# A nanobody against a Leptospira antibiotic biosynthesis monooxygenase

Target sequence: MIVIVSSYKVLEEKIEEFKRVSAEMAKESLETEEGVLRLDVLQGDGDAARFLFIEAYKSEAARKKHLETPQFVSWRRAVPEWFSQGSTSIQYLPIQTDLQK

Starting nanobody, numbered sequentially along the chain: QVQLQESGGGLVQTGGSLRLSCKASGRYISVVEFAWSRQAPGKQREFVASIYVESGNTYYSGSVKGRFTVSRDNAKETVYLQMNDLKPEDSAVYYCAADVDYIEDGLKISGYYWGRGTQVTVSS

The two are predicted to dock like this:
Amino acid sequence: MIVIVSSYKVLEEKIEEFKRVSAEMAKESLETEEGVLRLDVLQGDGDAARFLFIEAYKSEAARKKHLETPQFVSWRRAVPEWFSQGSTSIQYLPIQTDLQK
Amino acid sequence: QVQLQESGGGLVQTGGSLRLSCKASGRYISVVEFAWSRQAPGKQREFVASIYVESGNTYYSGSVKGRFTVSRDNAKETVYLQMNDLKPEDSAVYYCAADVDYIEDGLKISGYYWGRGTQVTVSS
């Protein structure tokens, strides 16, 4: 199991569209991809243009599969045009999580 | 740090062709996806094309499909955009972008980076 924490900041005029398409992508992935264990879409409380995704995958291979799914590719073609700055994702190994039952 | 450098822009007549290139550089990098976007004056930046490095899968916007081809050099962190049958509406600054994996201070990090852009101008 791996965890990815991804940070984004978007153009103000794209906030509502980013929320919608990100939630749709996350929902589709959680419903259809066995290797996707978590995909939380979080918005900054006090900075509405700032977002954090908490992602959990069964393996690195499962993450790589996710990156080429139709819903992720659709999301990836749209949202980088809305970023106001670069994005970063940092990989972690979970020590304690509710996903390790 | 990751840097992207575009080249190959210029002035071309309607119906002509150009080939853009972009090189990703940085210590211990692995590119996951290259993408091209463009921005015409007074317009929003828009997606043009992308290629996934491992699978080789490509994606195109409807406005360029059939005229543009994205490809990469397997031995280099370099992406190309072959633009054929160019039209005045293709005039824009073309930006290279990449989703890049790297290791920094023992952490596995991914980032999305843009180049500075290269101007393409299509005259009628």
């Amino acid at each position: 199991m791996i965890v990815i924490v991804s940070s984004y900041k978007v153009l103000e005029e794209k906030i509502e569209e980013f929320k919608r398409v990100s939630a749709e992508m996350a929902k589709e992935s959680l419903e259809t991809e066995e290797g996707v264990l978590r995909l939380d879409v979080l918005q900054g409380d006090g900075d509405a243009a700032r977002f954090l995704f908490i992602e959990a995958y069964k393996s690195e291979a499962a993450r790589k599969k996710h990156l080429e799914t139709p819903q992720f590719v659709s999301w990836r073609r749209a949202v980088p045009e809305w970023f106001s700055q670069g994005s970063t994702s940092i990989q972690y190994l979970p020590i304690q999580t509710d996903l390790q039952k | 740090q990751v840097q992207l450098q575009e080249s190959g822009g210029g002035l071309v007549q309607t119906g002509g062709s150009l080939r853009l290139s972009c090189k990703a550089s940085g210590r211990y990098i692995s590119v996951v996806e290259f993408a091209w976007s463009r921005q015409a004056p007074g317009k929003q930046r828009e997606f043009v094309a992308s290629i996934y490095v491992e699978s080789g899968n490509t994606y195109y916007s409807g406005s360029v499909k059939g005229r543009f081809t994205v490809s990469r050099d397997n031995a280099k962190e370099t992406v190309y955009l072959q633009m054929n049958d160019l039209k005045p509406e293709d005039s824009a600054v073309y930006y290279c972008a990449a989703d890049v994996d790297y290791i920094e201070d023992g952490l596995k990090i991914s980032g999305y980076y843009w180049g500075r852009g290269t101007q393409v101008t299509v005259s009628s």

All structures here are computed, and every rise or fall in binding is a prediction that no measurement has checked.

## The CDR3 and CDR2 loops

Q: The binder's D101, in CDR3, only grazes the target's R63. What does D101F do to the starting design?

A: Computed binding goes up, and this mutant becomes the template, the best design so far and the basis for further substitutions. F101 makes no lasting contact, and the binder's Y52 loses its packing against the target's L67, so the contacts do not explain the gain.

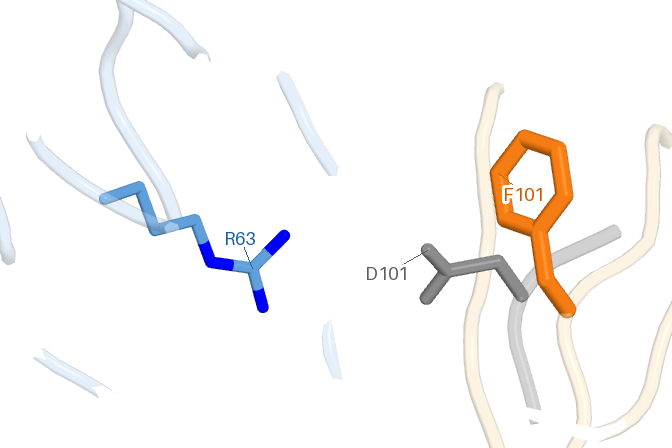
D101F near the target's R63, with the old side chain gray, the new one orange and target residues blue. Only one of the repeated predictions is pictured each time, with dashes for its possible hydrogen bonds; the discussion ignores those that don't recur across predictions.

Q: The binder's Y112, in CDR3, rests against the target's R76 and P80 and forms a backbone hydrogen bond with its S87. How does Y112T fare?

A: It is disfavored by the calculation, so Y112 stays. T112 only brushes R76, although the binder's F101 now leans on the target's R63. Threonine is probably too short to cover the surface that the ring did.

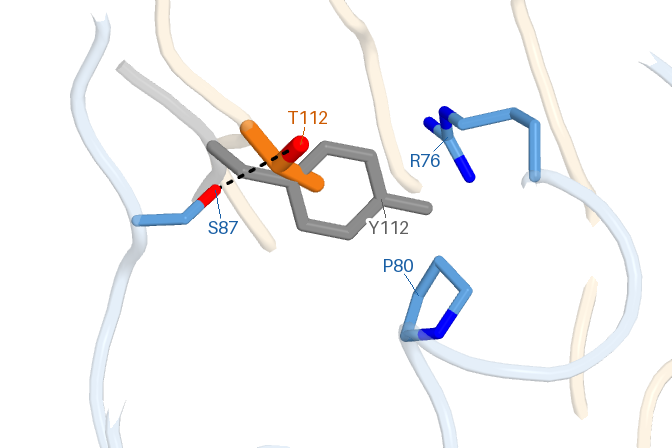
Y112T with the target's R76, P80 and S87.

Q: The binder's Y52, in CDR2, lightly touches the target's L67, F72 and R76. Its K108, in CDR3, forms a salt bridge with the target's E60 and meets Q91 through packing and a backbone hydrogen bond. What follows from Y52L+K108E?

A: Computed binding goes down, and neither substitution is kept. L52 sits against the target's E68, while E108 only skims S89, I90 and Q91. Putting a negative charge where E60 had a positive partner is a likely cause, but the two effects cannot be separated.

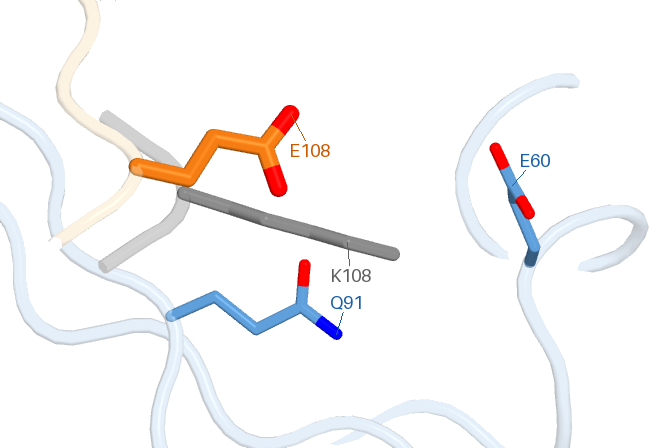
K108E with the target's E60 and Q91.

Q: What happens with Y112S, which puts serine in place of the binder ring lying on the target's R76 and P80?

A: The mutant is expected to be a weaker binder, and the template stands. The complex cannot be modelled with confidence, so no new contacts can be described. Loss of the ring's broad surface may again be responsible.

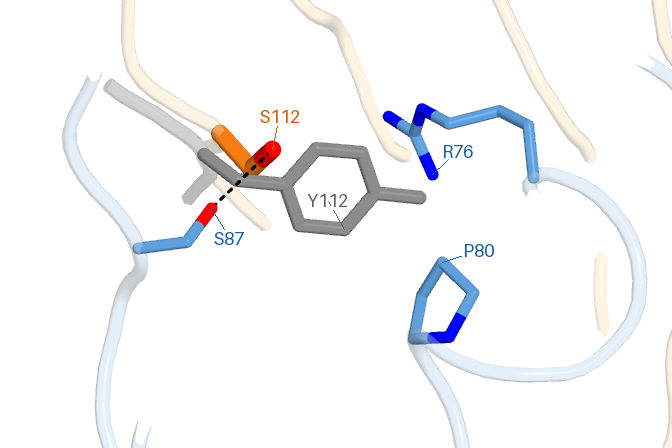
Y112S with the target's R76, P80 and S87.

Q: The binder's N57, in CDR2, hydrogen-bonds to the target's E68, and its L107, in CDR3, lies against the target's I90. How does N57S+L107Y compare with the template?

A: The calculation disfavors the pair, and both are dropped. Y107 still meets I90, but S57 has no stable contact. Serine may be too short to reach E68, though a cost from the bulkier tyrosine cannot be excluded.

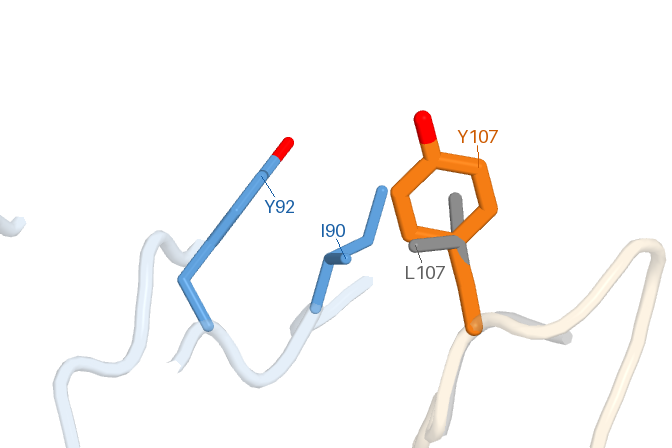
L107Y with the target's I90 and Y92.

Q: The binder's K108 pairs with the target's E60 and holds Q91 by packing and a backbone hydrogen bond. What is the effect of K108R?

A: Computed binding is about the same, and the template keeps K108. Arginine reproduces all of these contacts, which suggests that either long, positively charged side chain suits this site.

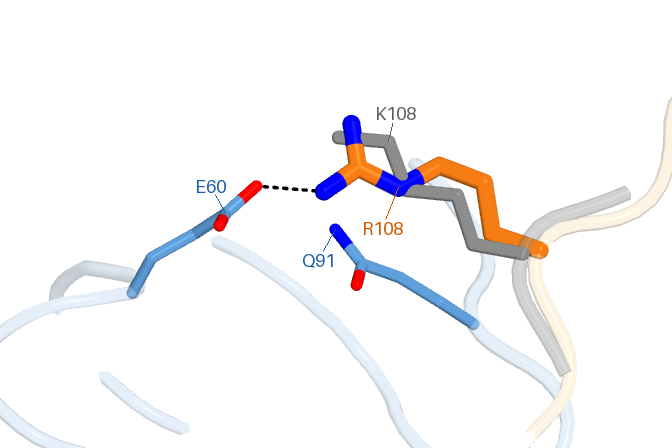
K108R with the target's E60 and Q91.

Q: Y112F removes only the hydroxyl from the binder's Y112, which contacts the target's R76, P80 and S87. What is the result?

A: Computed binding falls, so tyrosine stays. F112 still covers R76 and P80, but the backbone bond to S87 is no longer seen, nor is a salt bridge from the binder's E54 to the target's K64. The hydroxyl may help position the loop, although no contact of its own shows this.

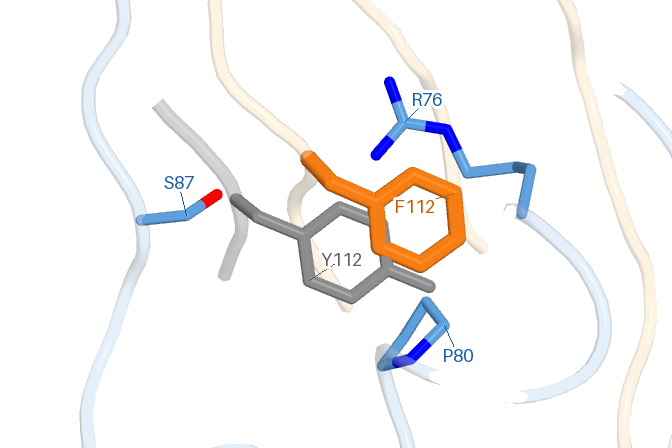
Y112F with the target's R76, P80 and S87.

## Along the target's helices and strands

Q: The binder's S110, in CDR3, meets the target only through a backbone hydrogen bond with S89. What does S110W do?

A: Computed binding goes up sharply, and this mutant becomes the template. W110 keeps the backbone bond, hydrogen-bonds to the target's Q91, and nestles against its I4, E60, R63, K64 and L67. The large indole appears to fill a space between helix and strands, lined by hydrophobic residues and the carbon stems of charged ones.

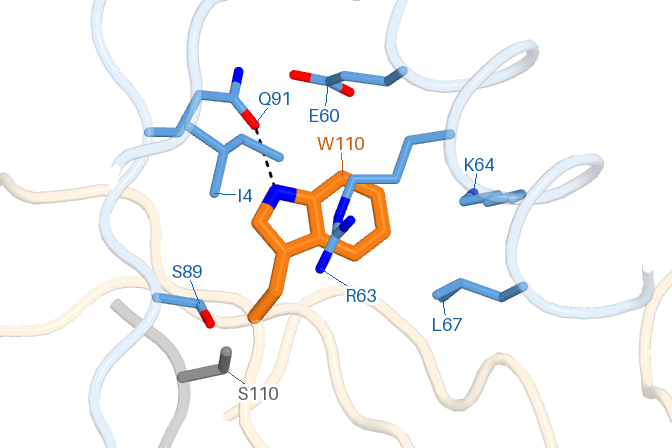
S110W with the target's I4, E60, R63, K64, L67, S89 and Q91.

Q: The binder's S55, in CDR2, hydrogen-bonds to the target's E68. How does S55N fare?

A: The calculation has no real preference, and S55 is retained. N55 makes only slight contact with E68, so this hydrogen bond seems dispensable, perhaps because other CDR2 residues also engage the glutamate.

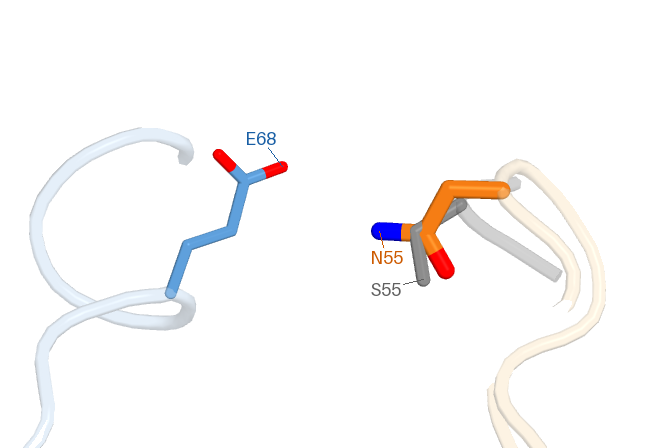
S55N near the target's E68, with the old binder laid onto the new pose.

Q: The binder's D99, in CDR3, forms a salt bridge with the target's R76. What follows from D99G?

A: A weaker binder is expected, and D99 stays. Glycine makes no persistent contact. The lost charge pair is the likely reason, and glycine may also loosen the loop.

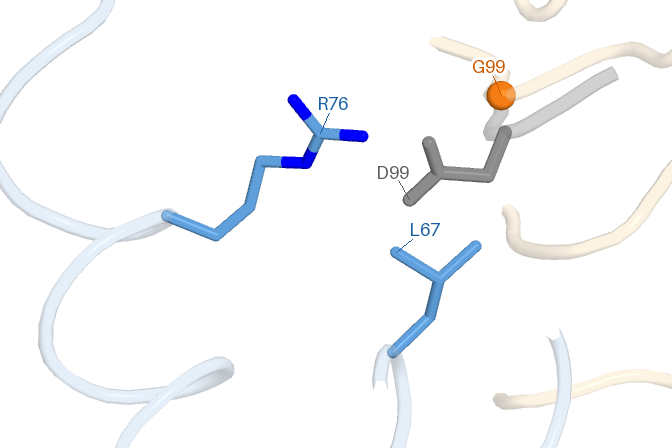
D99G with the target's L67 and R76.

Q: In this template, the binder's Y52 hydrogen-bonds to the backbone of the target's L67 and lies against E68. What does Y52A do?

A: Computed binding hardly moves, and the template is unchanged. A52 loses both contacts, while the binder's framework residue R45 gains a hydrogen bond to the backbone of the target's P80. That bond may compensate, or the tyrosine may contribute less than its contacts suggest.

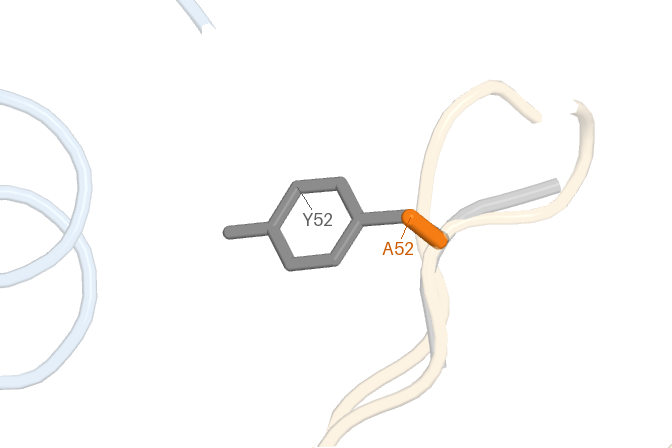
Y52A, with the old binder laid onto the new pose and no target residue close enough to draw.

Q: The binder's W110 sits among the target's I4, E60, R63, K64 and L67 and hydrogen-bonds to S89 and Q91. How does W110F compare?

A: It is strongly disfavored by the calculation, so W110 remains. F110 keeps the backbone bond to S89 but presses only against R63 and S89. The smaller ring probably leaves the space underfilled, and it has no NH to offer Q91.

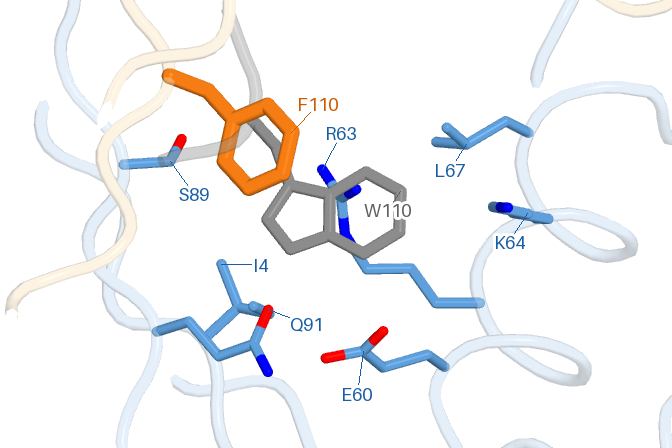
W110F with the target's I4, E60, R63, K64, L67, S89 and Q91.

Q: The binder's E54, in CDR2, forms a salt bridge with the target's K64. What is the effect of E54F?

A: Computed binding stays roughly level, and E54 is kept. F54 finds no regular partner. The salt bridge evidently adds little, as is common for charge pairs exposed to water.

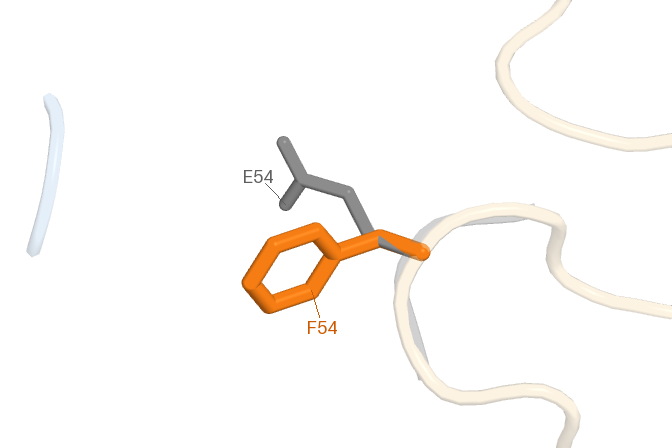
E54F, with the old binder laid onto the new pose and no target residue close enough to draw.

Q: W110N puts a small amide where the binder's indole spans the target's I4, the helix from E60 to L67, and Q91. What happens?

A: Computed binding goes down, and tryptophan stays. N110 retains only the backbone bond to S89, so the ability to hydrogen-bond apparently cannot replace the indole's bulk. The contacts do not explain why phenylalanine suffers the larger drop.

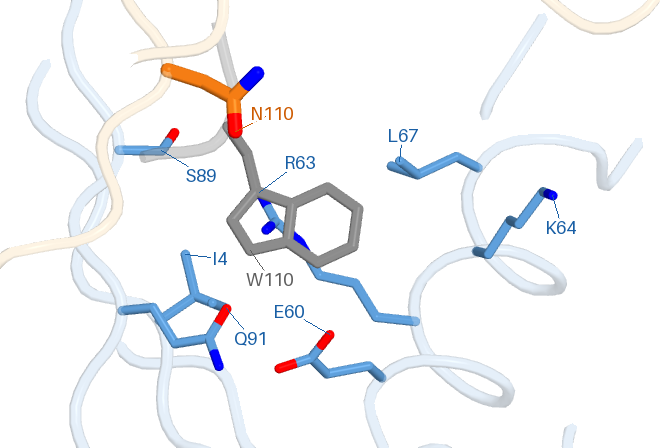
W110N with the target's I4, E60, R63, K64, L67, S89 and Q91.

## CDR1 and the neighboring loops

Q: The binder's Y28 and I29, in CDR1, have no lasting contact with the target. How does Y28F+I29L fare?

A: The pair is favored by the calculation and joins the template. Neither new residue engages the target, but the binder's D99 now also rests against the target's L67. An indirect adjustment of the loops is possible, and neither substitution can be credited alone.

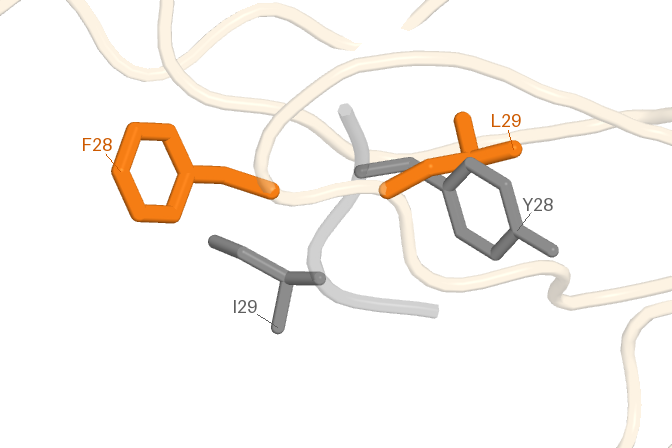
Y28F+I29L, with no target residue close enough to draw.

Q: The binder's L29 makes no stable target contact, and its F101 just brushes the target's E60 and Q91. What does L29I+F101D, which restores both starting residues, do?

A: The mutant is expected to bind more weakly, so L29 and F101 stay. I29 remains out of contact, and D101 only grazes the target's K64. The drop agrees with the earlier gain from D101F alone, but position 29 may share in it, and the contacts offer little explanation.

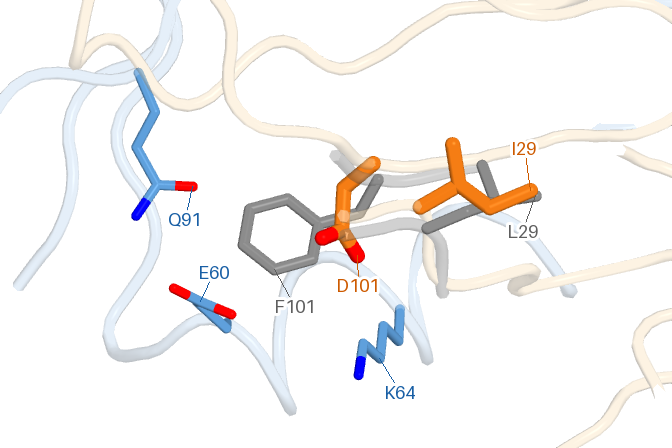
L29I+F101D with the target's E60, K64 and Q91.

Q: What happens when S55Y places a ring where the binder's S55 hydrogen-bonds to the target's E68?

A: Computed binding drops, and S55 stays. Y55 hardly reaches E68, and the binder settles differently. Its V32 leaves the target's K64 and L67, and its Y52 leaves E68. New contacts join binder E33, Q44 and Y59 to target R76, K14 and V73, respectively. Since asparagine also gave up the hydrogen bond at no clear cost, the ring's bulk is the likelier problem.

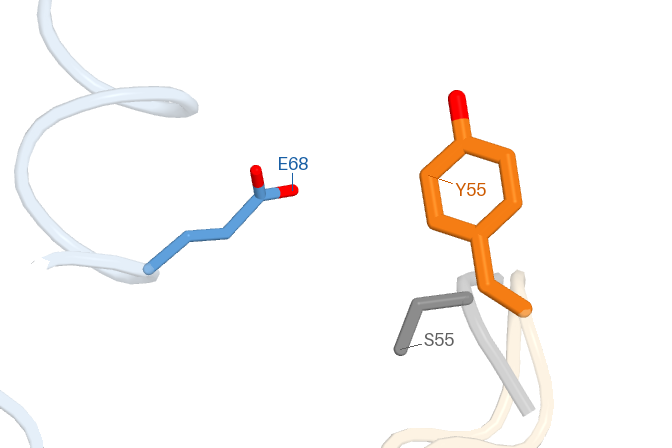
S55Y near the target's E68, with the old binder laid onto the new pose.

Q: Neither V31 nor E33, in the binder's CDR1, holds a consistent target contact in this template. What follows from V31I+E33P?

A: Computed binding goes down steeply, and the pair is discarded. Neither new residue engages the target, and the binder changes position. Its V32 loses the target's K64 and L67, and its Y59 loses a hydrogen bond to E68. Instead, binder Y52 and Y59 meet target V73, and binder R45 meets target E81. Proline may distort the backbone beside V32, though V31I could contribute.

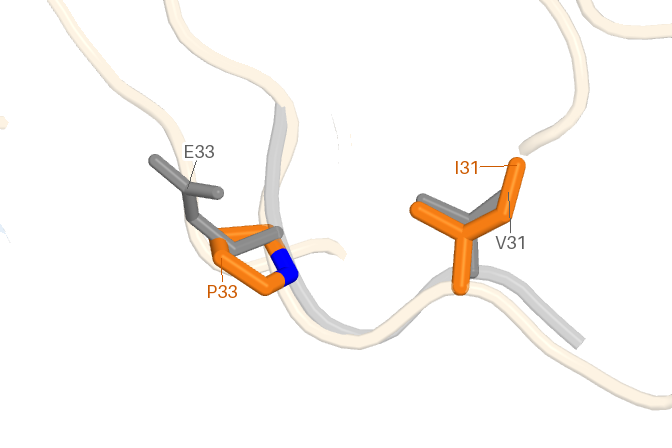
V31I+E33P, with the old binder laid onto the new pose and no target residue close enough to draw.

Q: The binder's Y52 hydrogen-bonds to the backbone of the target's L67 and leans on E68. How does Y52H fare?

A: It is expected to be a much weaker binder, and Y52 is retained. H52 makes no lasting contact, and the binder moves, separating its V32 from the target's K64 and L67 and its S55 from E68. In the framework, binder S37 and F47 now meet target E81, and binder Q44 meets target K14. Because alanine was tolerated, losing tyrosine's contacts seems an insufficient reason; the polar imidazole may itself fit poorly here.

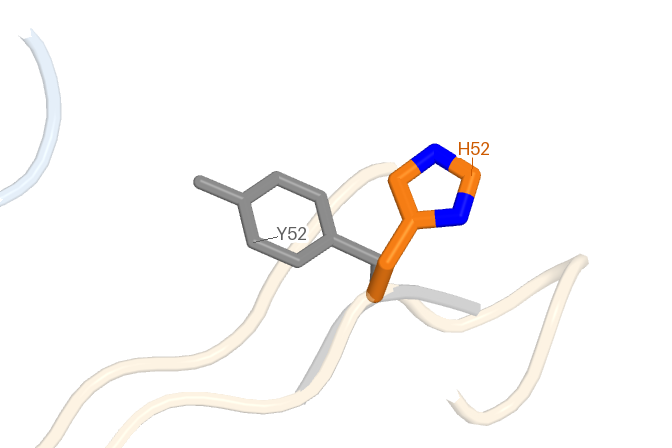
Y52H, with the old binder laid onto the new pose and no target residue close enough to draw.

## The whole interface

The best design carries Y28F+I29L+D101F+S110W. Its computed binding is far above that of the start, and its interface is modelled with confidence.

Final sequence: QVQLQESGGGLVQTGGSLRLSCKASGRFLSVVEFAWSRQAPGKQREFVASIYVESGNTYYSGSVKGRFTVSRDNAKETVYLQMNDLKPEDSAVYYCAADVFYIEDGLKIWGYYWGRGTQVTVSS

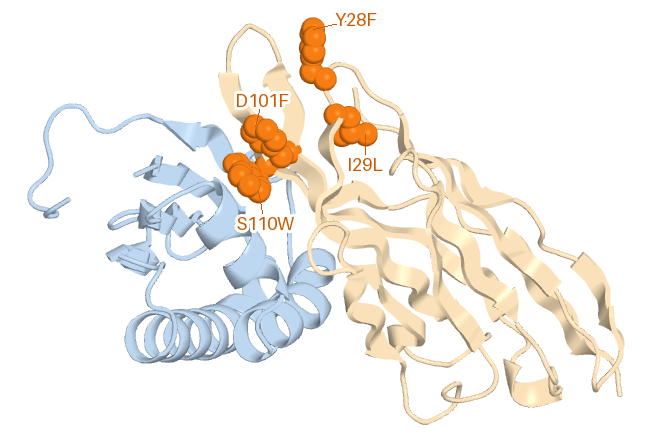
The whole final complex, with the target pale blue, the binder pale orange and side chains that differ from the start as orange spheres.

The predictions favor a binder anchored by CDR3. Above all, they favor tryptophan at binder position 110, packed among the target's I4, E60, R63, K64 and L67 and hydrogen-bonded to Q91. Around it, they favor tyrosine at 112 over the target's R76 and P80, aspartate at 99 opposite R76, and lysine or arginine at 108 opposite E60. Backbone bonds from binder positions 108 and 110 tie the loop to the target's Q91 and S89, while binder L107 covers target I90. F101 and the F28+L29 pair are also favored, though direct contacts do not explain why.

CDR2 surrounds the target's E68 and tolerates some losses: Y52A, E54F and S55N each leave computed binding about level. The calculation disfavors smaller residues at 110, glycine at 99, and serine, threonine or even phenylalanine at 112. Glutamate at 108, serine at 57 and proline at 33 are suspect, though each was tried only with a second substitution. Finally, the predictions favor avoiding histidine at 52, tyrosine at 55 and the V31I+E33P pair, all of which displace the binder and lift its V32 off the target's K64 and L67.